Scientist: The target is a 4'-phosphopantetheinyl transferase domain-containing protein from Streptomycetaceae, possibly just one domain of it: MPDGVVHASVRLGDAEVHTLLGEIPRDPDLSLLTSTERAAAARMTPVRRAEFAFGRSLLRRAAALVLHRPVRELTPAEDTDGGPPRFAQAPGLGTSVSHSGGMAAVAVCVGASVGIDVEPVTVPQAATLRRWASYPSYRGLAELEGTEQAQRFTRTWTVQEACAKAVGEGLAARPWQIPVESGRDQGAWGAVRWMRLDSRQDLALAVATAPAGAHDREYSW

The starting design is an 87-residue minibinder: DDLELRIHVSRSSAQPRAEAQARNFLRMARRAGRKTRARLEVTFSDGDSFVISRDGNGPTLRMVVSPGGDAEEVERLARALFEAARA

Predicted structure:
Amino acid sequence: MPDGVVHASVRLGDAEVHTLLGEIPRDPDLSLLTSTERAAAARMTPVRRAEFAFGRSLLRRAAALVLHRPVRELTPAEDTDGGPPRFAQAPGLGTSVSHSGGMAAVAVCVGASVGIDVEPVTVPQAATLRRWASYPSYRGLAELEGTEQAQRFTRTWTVQEACAKAVGEGLAARPWQIPVESGRDQGAWGAVRWMRLDSRQDLALAVATAPAGAHDREYSW
Amino acid sequence: DDLELRIHVSRSSAQPRAEAQARNFLRMARRAGRKTRARLEVTFSDGDSFVISRDGNGPTLRMVVSPGGDAEEVERLARALFEAARA
């Protein structure tokens, strides 16, 4: 396990989620990337290359942990439709990757879909506050200020993103509409279970699981 | 209902990040109340470990420390997190 990477496992309902969290290095180790991945990385800017290489390396290590296999023996499926890579050795392994603010987080889960999101705590812009003000999850946000407002916004959004990823929808799930009660540390959205795993006051981190095959859901507002 | 977190800690730059995650988990366990059982396990790269468990009878601490390791650092972290578990 690389220095500076935290491995944690957490239970969400019946699912066991393994997470890795670490700071993206300026000069990422490319030794775990395939030749196809290295070719893709070579076409990226240095910042995007570091995010890509580190995220892929962490995901491979997380899969190795749960499969009890040497990391070098894992064979990722080729990239499809913007999703994280799947592993031929474990087609039922849920995977999720997030990187933001110089941090990368990955999650894997046997037998369930999983989502993870990491976000630096950032003061929301006025336009963002106006846009979200009408949604229940953001009630009262405009009455807060400074760090407290930034933390509440970022933590709520991070949970919503993790949930959206767990159901495989991303922005199509309209994450801002997912009913997350502000200030909660864990919760549910139908069959989706979620929990915050924040590691610092300035960094929001959340993980969510959905049952295998959970998809298309009718939202209730 | 039961909460479980296991963290593997390097004795490097990852330790402050792992400690923060552990503290947040223990805070969540306290807020979840006496009916929720919670278990935090921390393991170190050199094989040292400790477990903090919490239930209606309060938190307990169990430690495994190797003679050749940095026992003072492990004990210091375990004690700090145990105090965080007491509420």
């Amino acid at each position: 396990m690389p220095d500076g990477v935290v491995h944690a496992s957490v239970r969400l309902g019946d699912a066991e989620v393994h997470t890795l969290l670490g700071e993206i290095p300026r000069d990422p180790d490319l030794s775990l990337l395939t030749s196809t991945e290295r070719a893709a990385a070579a076409r990226m800017t240095p910042v995007r290359r570091a995010e890509f290489a580190f995220g892929r390396s962490l995901l491979r290590r997380a899969a190795a942990l749960v499969l009890h296999r040497p990391v070098r023996e894992l064979t990722p499926a080729e990239d499809t439709d913007g999703g994280p890579p799947r592993f031929a050795q474990a087609p039922g392994l849920g995977t999720s990757v997030s990187h933001s603010g110089g941090m990368a987080a990955v999650a894997v889960c046997v037998g369930a879909s999983v989502g993870i999101d990491v976000e630096p705590v950032t003061v929301p812009q006025a336009a963002t506050l106006r846009r979200w003000a009408s949604y229940p999850s953001y009630r009262g946000l405009a009455e807060l200020e400074g760090t407290e407002q930034a933390q509440r916004f970022t933590r709520t959004w991070t949970v919503q993103e993790a949930c959206a990823k767990a159901v495989g929808e991303g922005l199509a799930a309209r994450p801002w509409q997912i009913p997350v009660e502000s200030g909660r540390d864990q919760g549910a959205w139908g069959a989706v279970r979620w929990m915050r795993l924040d590691s610092r006051q300035d960094l929001a981190l959340a993980v969510a699981t959905a049952p295998a095959g959970a998809h298309d859901r009718e939202y209730s507002w | 209902d039961d909460l479980e977190l296991r963290i593997h800690v390097s004795r490097s730059s990852a330790q402050p990040r792992a400690e923060a995650q552990a503290r947040n988990f223990l805070r969540m366990a306290r807020r979840a109340g006496r009916k929720t059982r919670a278990r935090l396990e921390v393991t170190f790269s050199d094989g040292d470990s400790f477990v903090i468990s919490r239930d209606g009878n309060g938190p307990t601490l169990r430690m495994v420390v190797s003679p050749g390791g940095d026992a003072e650092e492990v004990e210091r972290l375990a004690r700090a997190l145990f105090e965080a578990a007491r509420a």

Where does it sit?

Colleague: Its first strand pairs with a target strand, the backbones of binder R6 and H8 hydrogen-bonding to target S9 and H7. Its first helix runs from target G4 and V6 past S199 to D185. All structures and shifts in binding here are computed predictions, unconfirmed by measurement.

Scientist: The first round changes the binder's M28L. What happens?

Colleague: The modelled interaction gets weaker. This helix position keeps its packing against target D185 and M195 and adds Q186. Contacts shift along the helix: binder N24 gains a hydrogen bond to the target's R196 backbone, while Q21 loses one to target L197. Leucine may seat the helix differently from flexible methionine.

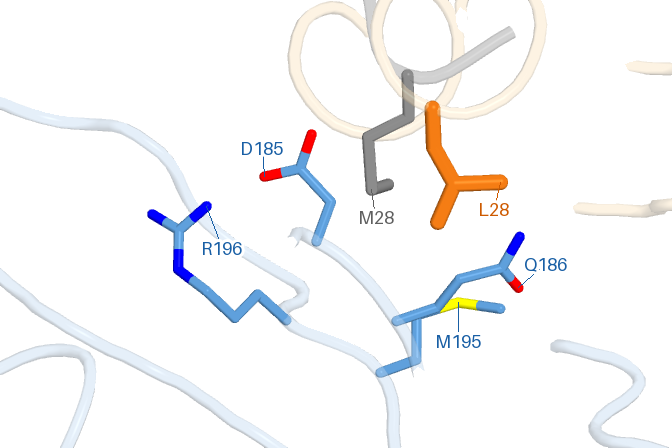
M28L beside target D185, Q186, M195 and R196, with the old side chain gray, the new one orange and target residues blue. In every panel, a dashed line is a polar contact in that particular model; the text counts only contacts that most of the models share.

Scientist: What about G68R?

Colleague: The predicted interaction is essentially unchanged. Neither residue in this binder loop makes steady contact with the target, which probably explains the indifference.

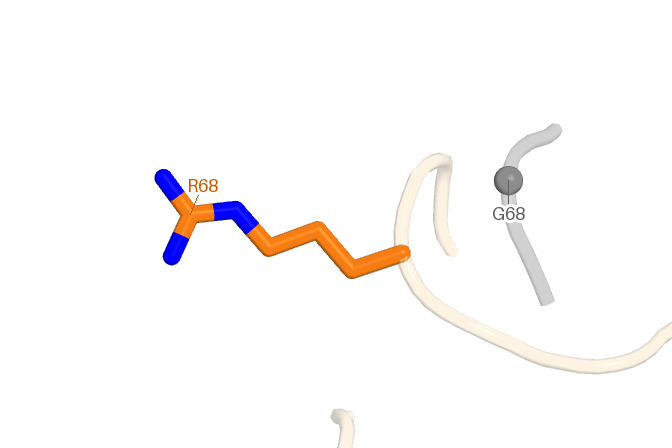
G68R, with no target residue near enough to draw.

Scientist: And L5A with N24S?

Colleague: The model again shows about the same strength. Binder L5, in the strand, only grazes target A8 through V10, and N24, in the helix, only grazes target R196 through D198, so shortening them seems to sacrifice little. Binder E4 gains a backbone hydrogen bond and a salt bridge with target R11, while R31 loses its hydrogen bond to target G183.

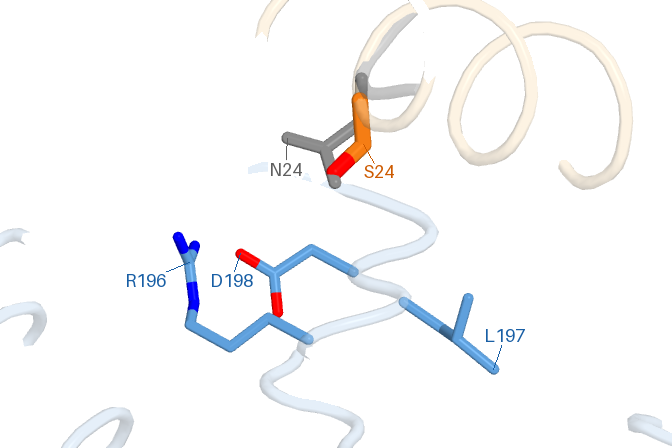
N24S near target R196, L197 and D198.

Scientist: How do S13H and M28R fare together?

Colleague: They make the modelled interaction much weaker, leaving no reliable pose. Binder S13 lies close to target G4, where histidine may be too bulky. Arginine at 28 replaces nonpolar packing on target M195 with a charge near both D185 and R196. Either change could be responsible.

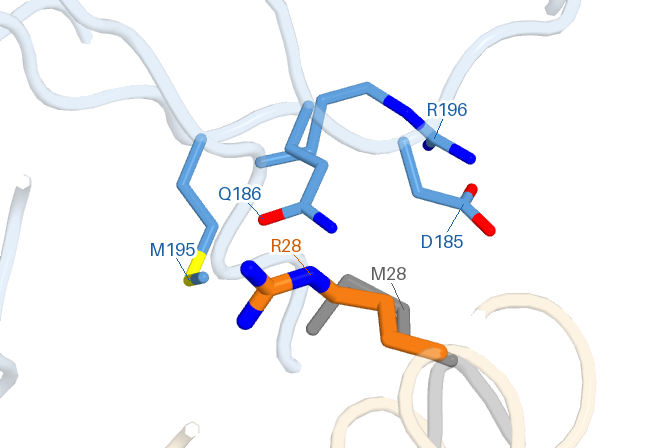
M28R laid onto the earlier design's pose, near target D185, Q186, M195 and R196.

Scientist: What does I7A do?

Colleague: Predicted binding becomes far weaker, and the binder's placement is uncertain. I7 only brushes target V6, H7 and A8, so direct contacts hardly explain it. Isoleucine favors strands more than alanine does, and may brace the stretch between the pairing residues, binder R6 and H8.

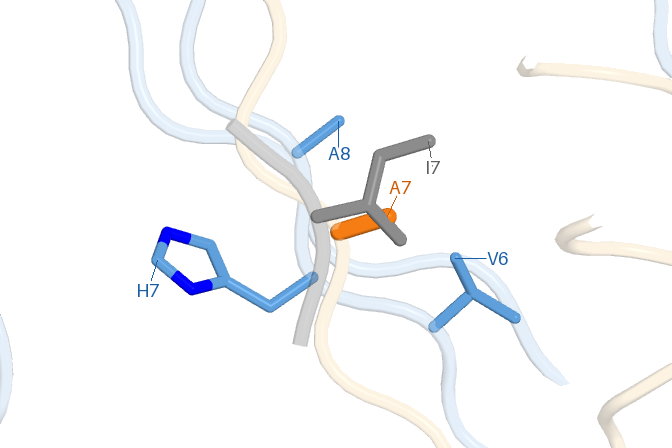
I7A beside target V6, H7 and A8.

Scientist: Next is E4K with S13P.

Colleague: The computed interaction weakens sharply, with no dependable pose. Lysine in the binder's strand would put positive charge near target R11. Proline removes a backbone hydrogen-bond donor from the helix near target G4. This round cannot separate the two effects.

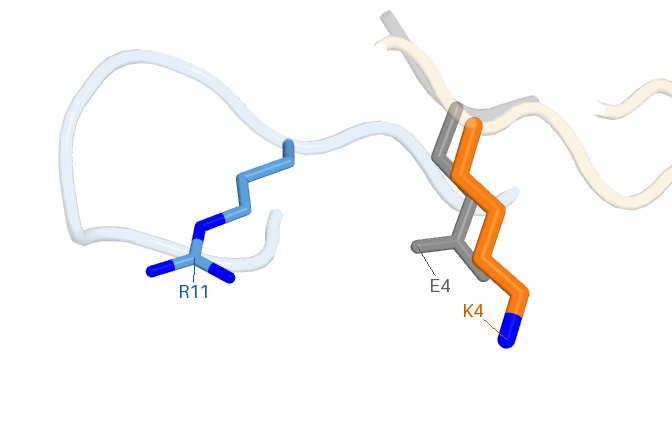
E4K near target R11.

Scientist: And L5G with R31E?

Colleague: That pair gives a much weaker modelled interaction and no convincing placement. Binder R31 forms a salt bridge with target D185 and a hydrogen bond to the G183 backbone, and glutamate would turn attraction to D185 into repulsion. Glycine could also loosen the binder's strand, so the charge reversal may not act alone.

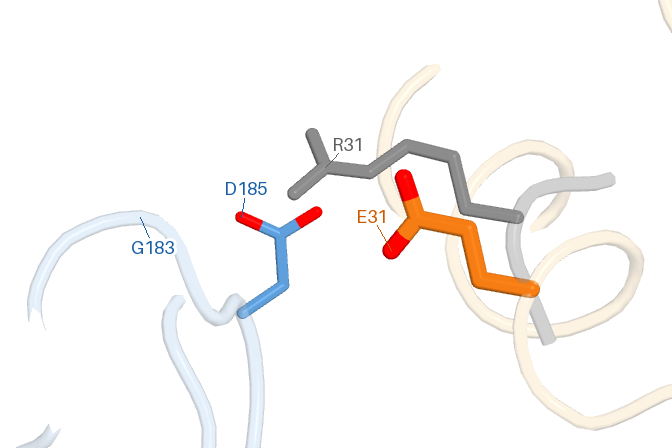
R31E near target G183 and D185.

Scientist: What about E4K with S12N?

Colleague: The interaction comes out weaker in the model, and the pose is unresolved. Binder S12, early in the helix, has only slight contact with target D3. Asparagine's effect there is hard to judge alongside the lysine.

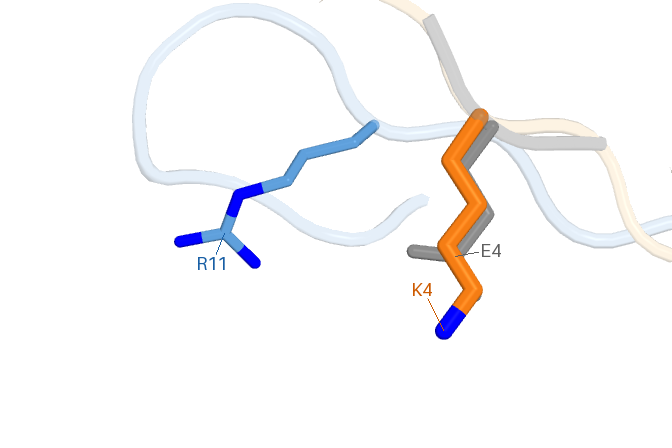
E4K and the neighboring target R11.

Scientist: And E4K alone?

Colleague: It too weakens the predicted interaction, with no trustworthy pose. So the lysine is enough to do harm, plausibly by repelling target R11, even though binder E4 only skims that residue in the starting design.

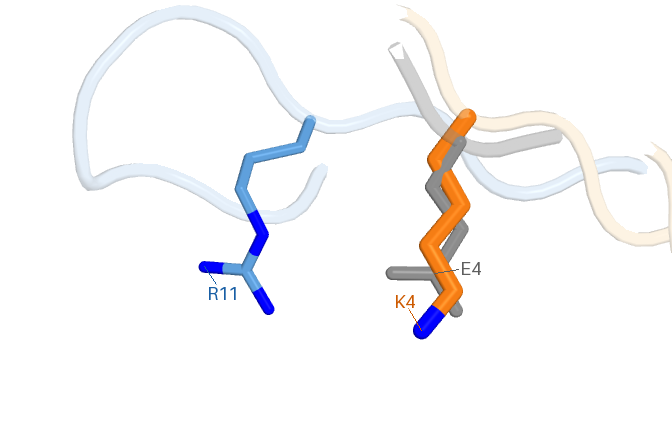
The single change E4K beside target R11.

Scientist: How does A18E with A20V turn out?

Colleague: Modelled binding is far weaker, without a settled pose. These binder helix alanines rest against the target, A18 on V6 and A20 on S199. Glutamate would press a charge against a nonpolar side chain, while branched valine takes more room and suits helices less. Either might spoil a close fit.

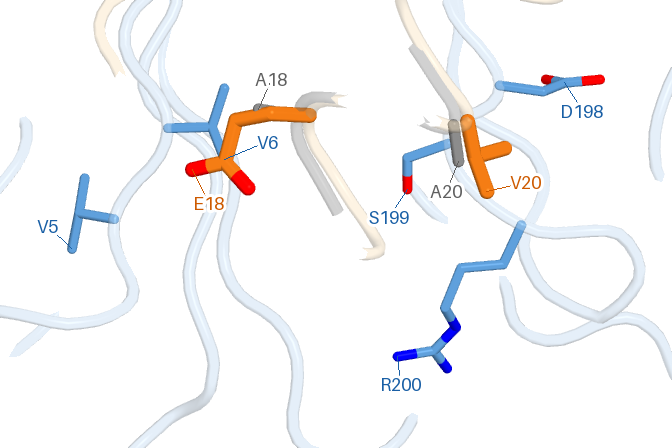
A18E and A20V laid onto the earlier design's pose, near target V5, V6, D198, S199 and R200.

Scientist: What comes of R11S with M28I?

Colleague: The modelled interaction gets stronger, and this replaces the starting design as the current lead. The binder's loop arginine has no steady partner, whereas serine hydrogen-bonds to target D3 and the G4 backbone. Binder S10 also gains a hydrogen bond to the target's V5 backbone. I28 packs against target D185, Q186 and M195, the same partners as the less successful leucine. That makes the loop a tempting explanation, but neither change is tested alone.

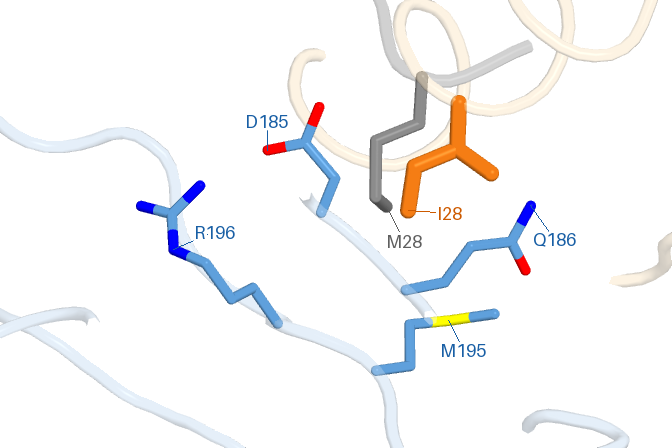
M28I beside target D185, Q186, M195 and R196.

Scientist: What does L5M do on that background?

Colleague: It strengthens the predicted interaction further and joins the current lead. Leucine in the binder's strand now packs on target V10, while methionine only lightly meets target A8, S9 and L197. Those contacts don't account for the gain, though a flexible nonpolar chain may fit more easily.

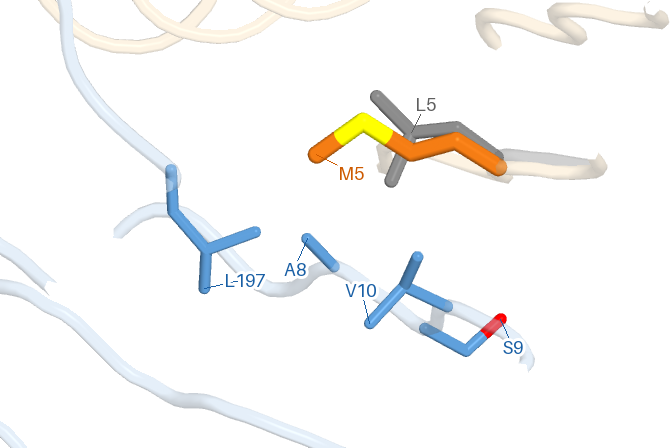
L5M near target A8, S9, V10 and L197.

Scientist: And S13E with Q21I?

Colleague: Computed strength holds about level, so neither is kept. Binder S13 in the current lead hydrogen-bonds to target D3 and the G4 backbone. Glutamate gives up those bonds and packs against the like-charged D3. Farther along the helix, isoleucine turns Q21's glancing contacts into packing on target V6, L21 and S199, with no net benefit for the pair.

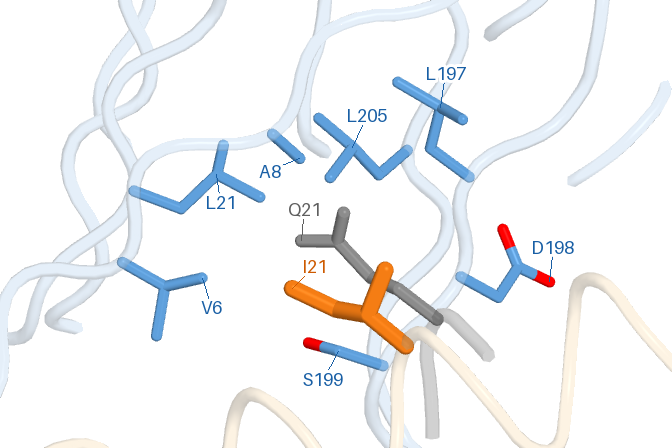
Q21I among target V6, A8, L21, L197, D198, S199 and L205.

Scientist: What about S10E with A20G?

Colleague: A stronger modelled interaction results, and both enter the current lead. In the binder's loop, E10 trades serine's hydrogen bond to target V5 for packing on target M1. Glycine at 20 gives up packing on target R200 and just brushes D198 and S199. Binder Q21 regains its hydrogen bond to the target's L197 backbone, while R17 loses its salt bridge with target E23. Glycine may let the helix settle closer, but its share of the gain is unknown.

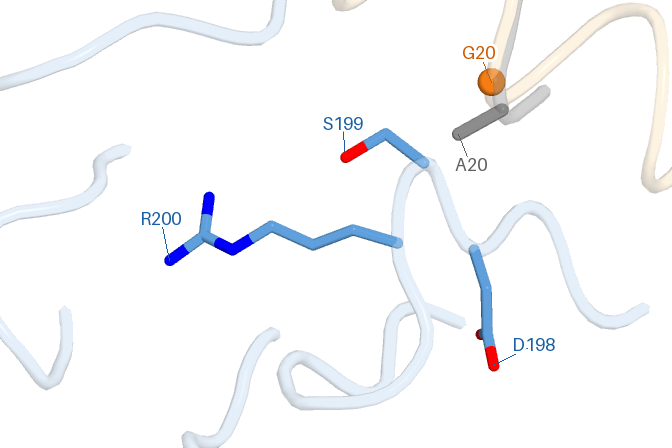
A20G near target D198, S199 and R200.

Scientist: And S13E by itself?

Colleague: There is no appreciable change in the predicted interaction, and the current lead stays. Glutamate again exchanges the hydrogen bonds to target D3 and G4 for packing near D3's negative charge. Those bonds appear dispensable, or the packing compensates.

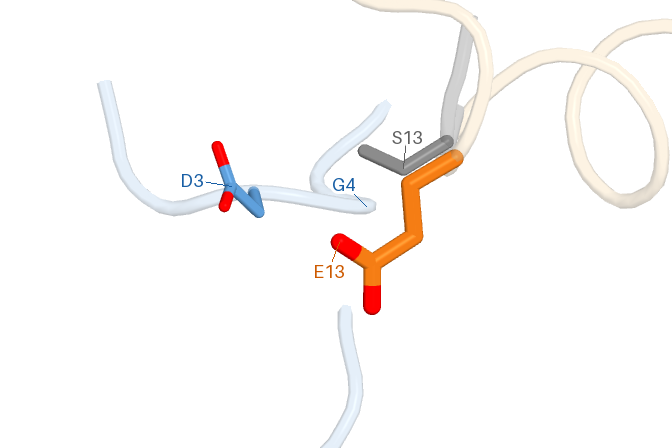
S13E beside target D3 and G4.

Scientist: Which design is best overall?

Colleague: The one carrying L5M, S10E, R11S, A20G and M28I, whose modelled interaction is much stronger than the start's, with a confidently predicted interface: DDLEMRIHVESSSAQPRAEGQARNFLRIARRAGRKTRARLEVTFSDGDSFVISRDGNGPTLRMVVSPGGDAEEVERLARALFEAARA

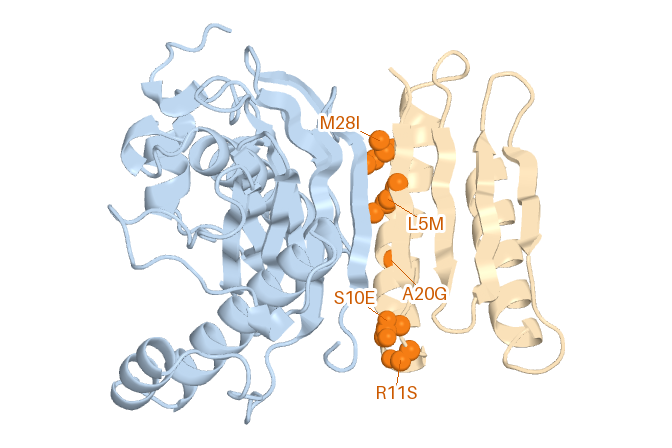
The whole final complex, with the target pale blue, the binder pale orange and side chains that differ from the start as orange spheres.

Scientist: So what does this target want from a binder?

Colleague: The predictions favor a strand whose positions 4, 6 and 8 pair with the backbone of target R11, S9 and H7. In the best design, binder E4 and R6 add salt bridges to target R11 and E16, and M5 packs on target V10. Keep isoleucine at 7 and methionine at 5, and avoid lysine at 4.

In the binder's loop, the predictions favor E10 and S11, each introduced with a partner change. The helix presents small A14 and A18 to target G4 and V6, with R17 packing on target V6, L21 and M103. Binder G20 leaves room for a close approach, and Q21 and N24 hydrogen-bond to the backbone of target L197 and R196. Around target D185, the model favors nonpolar I28 flanked by positive R27 and R31.

Leucine at binder position 28 is predicted to weaken binding. Histidine or proline at 13, glycine at 5, glutamate at 18 or 31, valine at 20 and arginine at 28 also deserve caution, though each fares poorly only as part of a pair.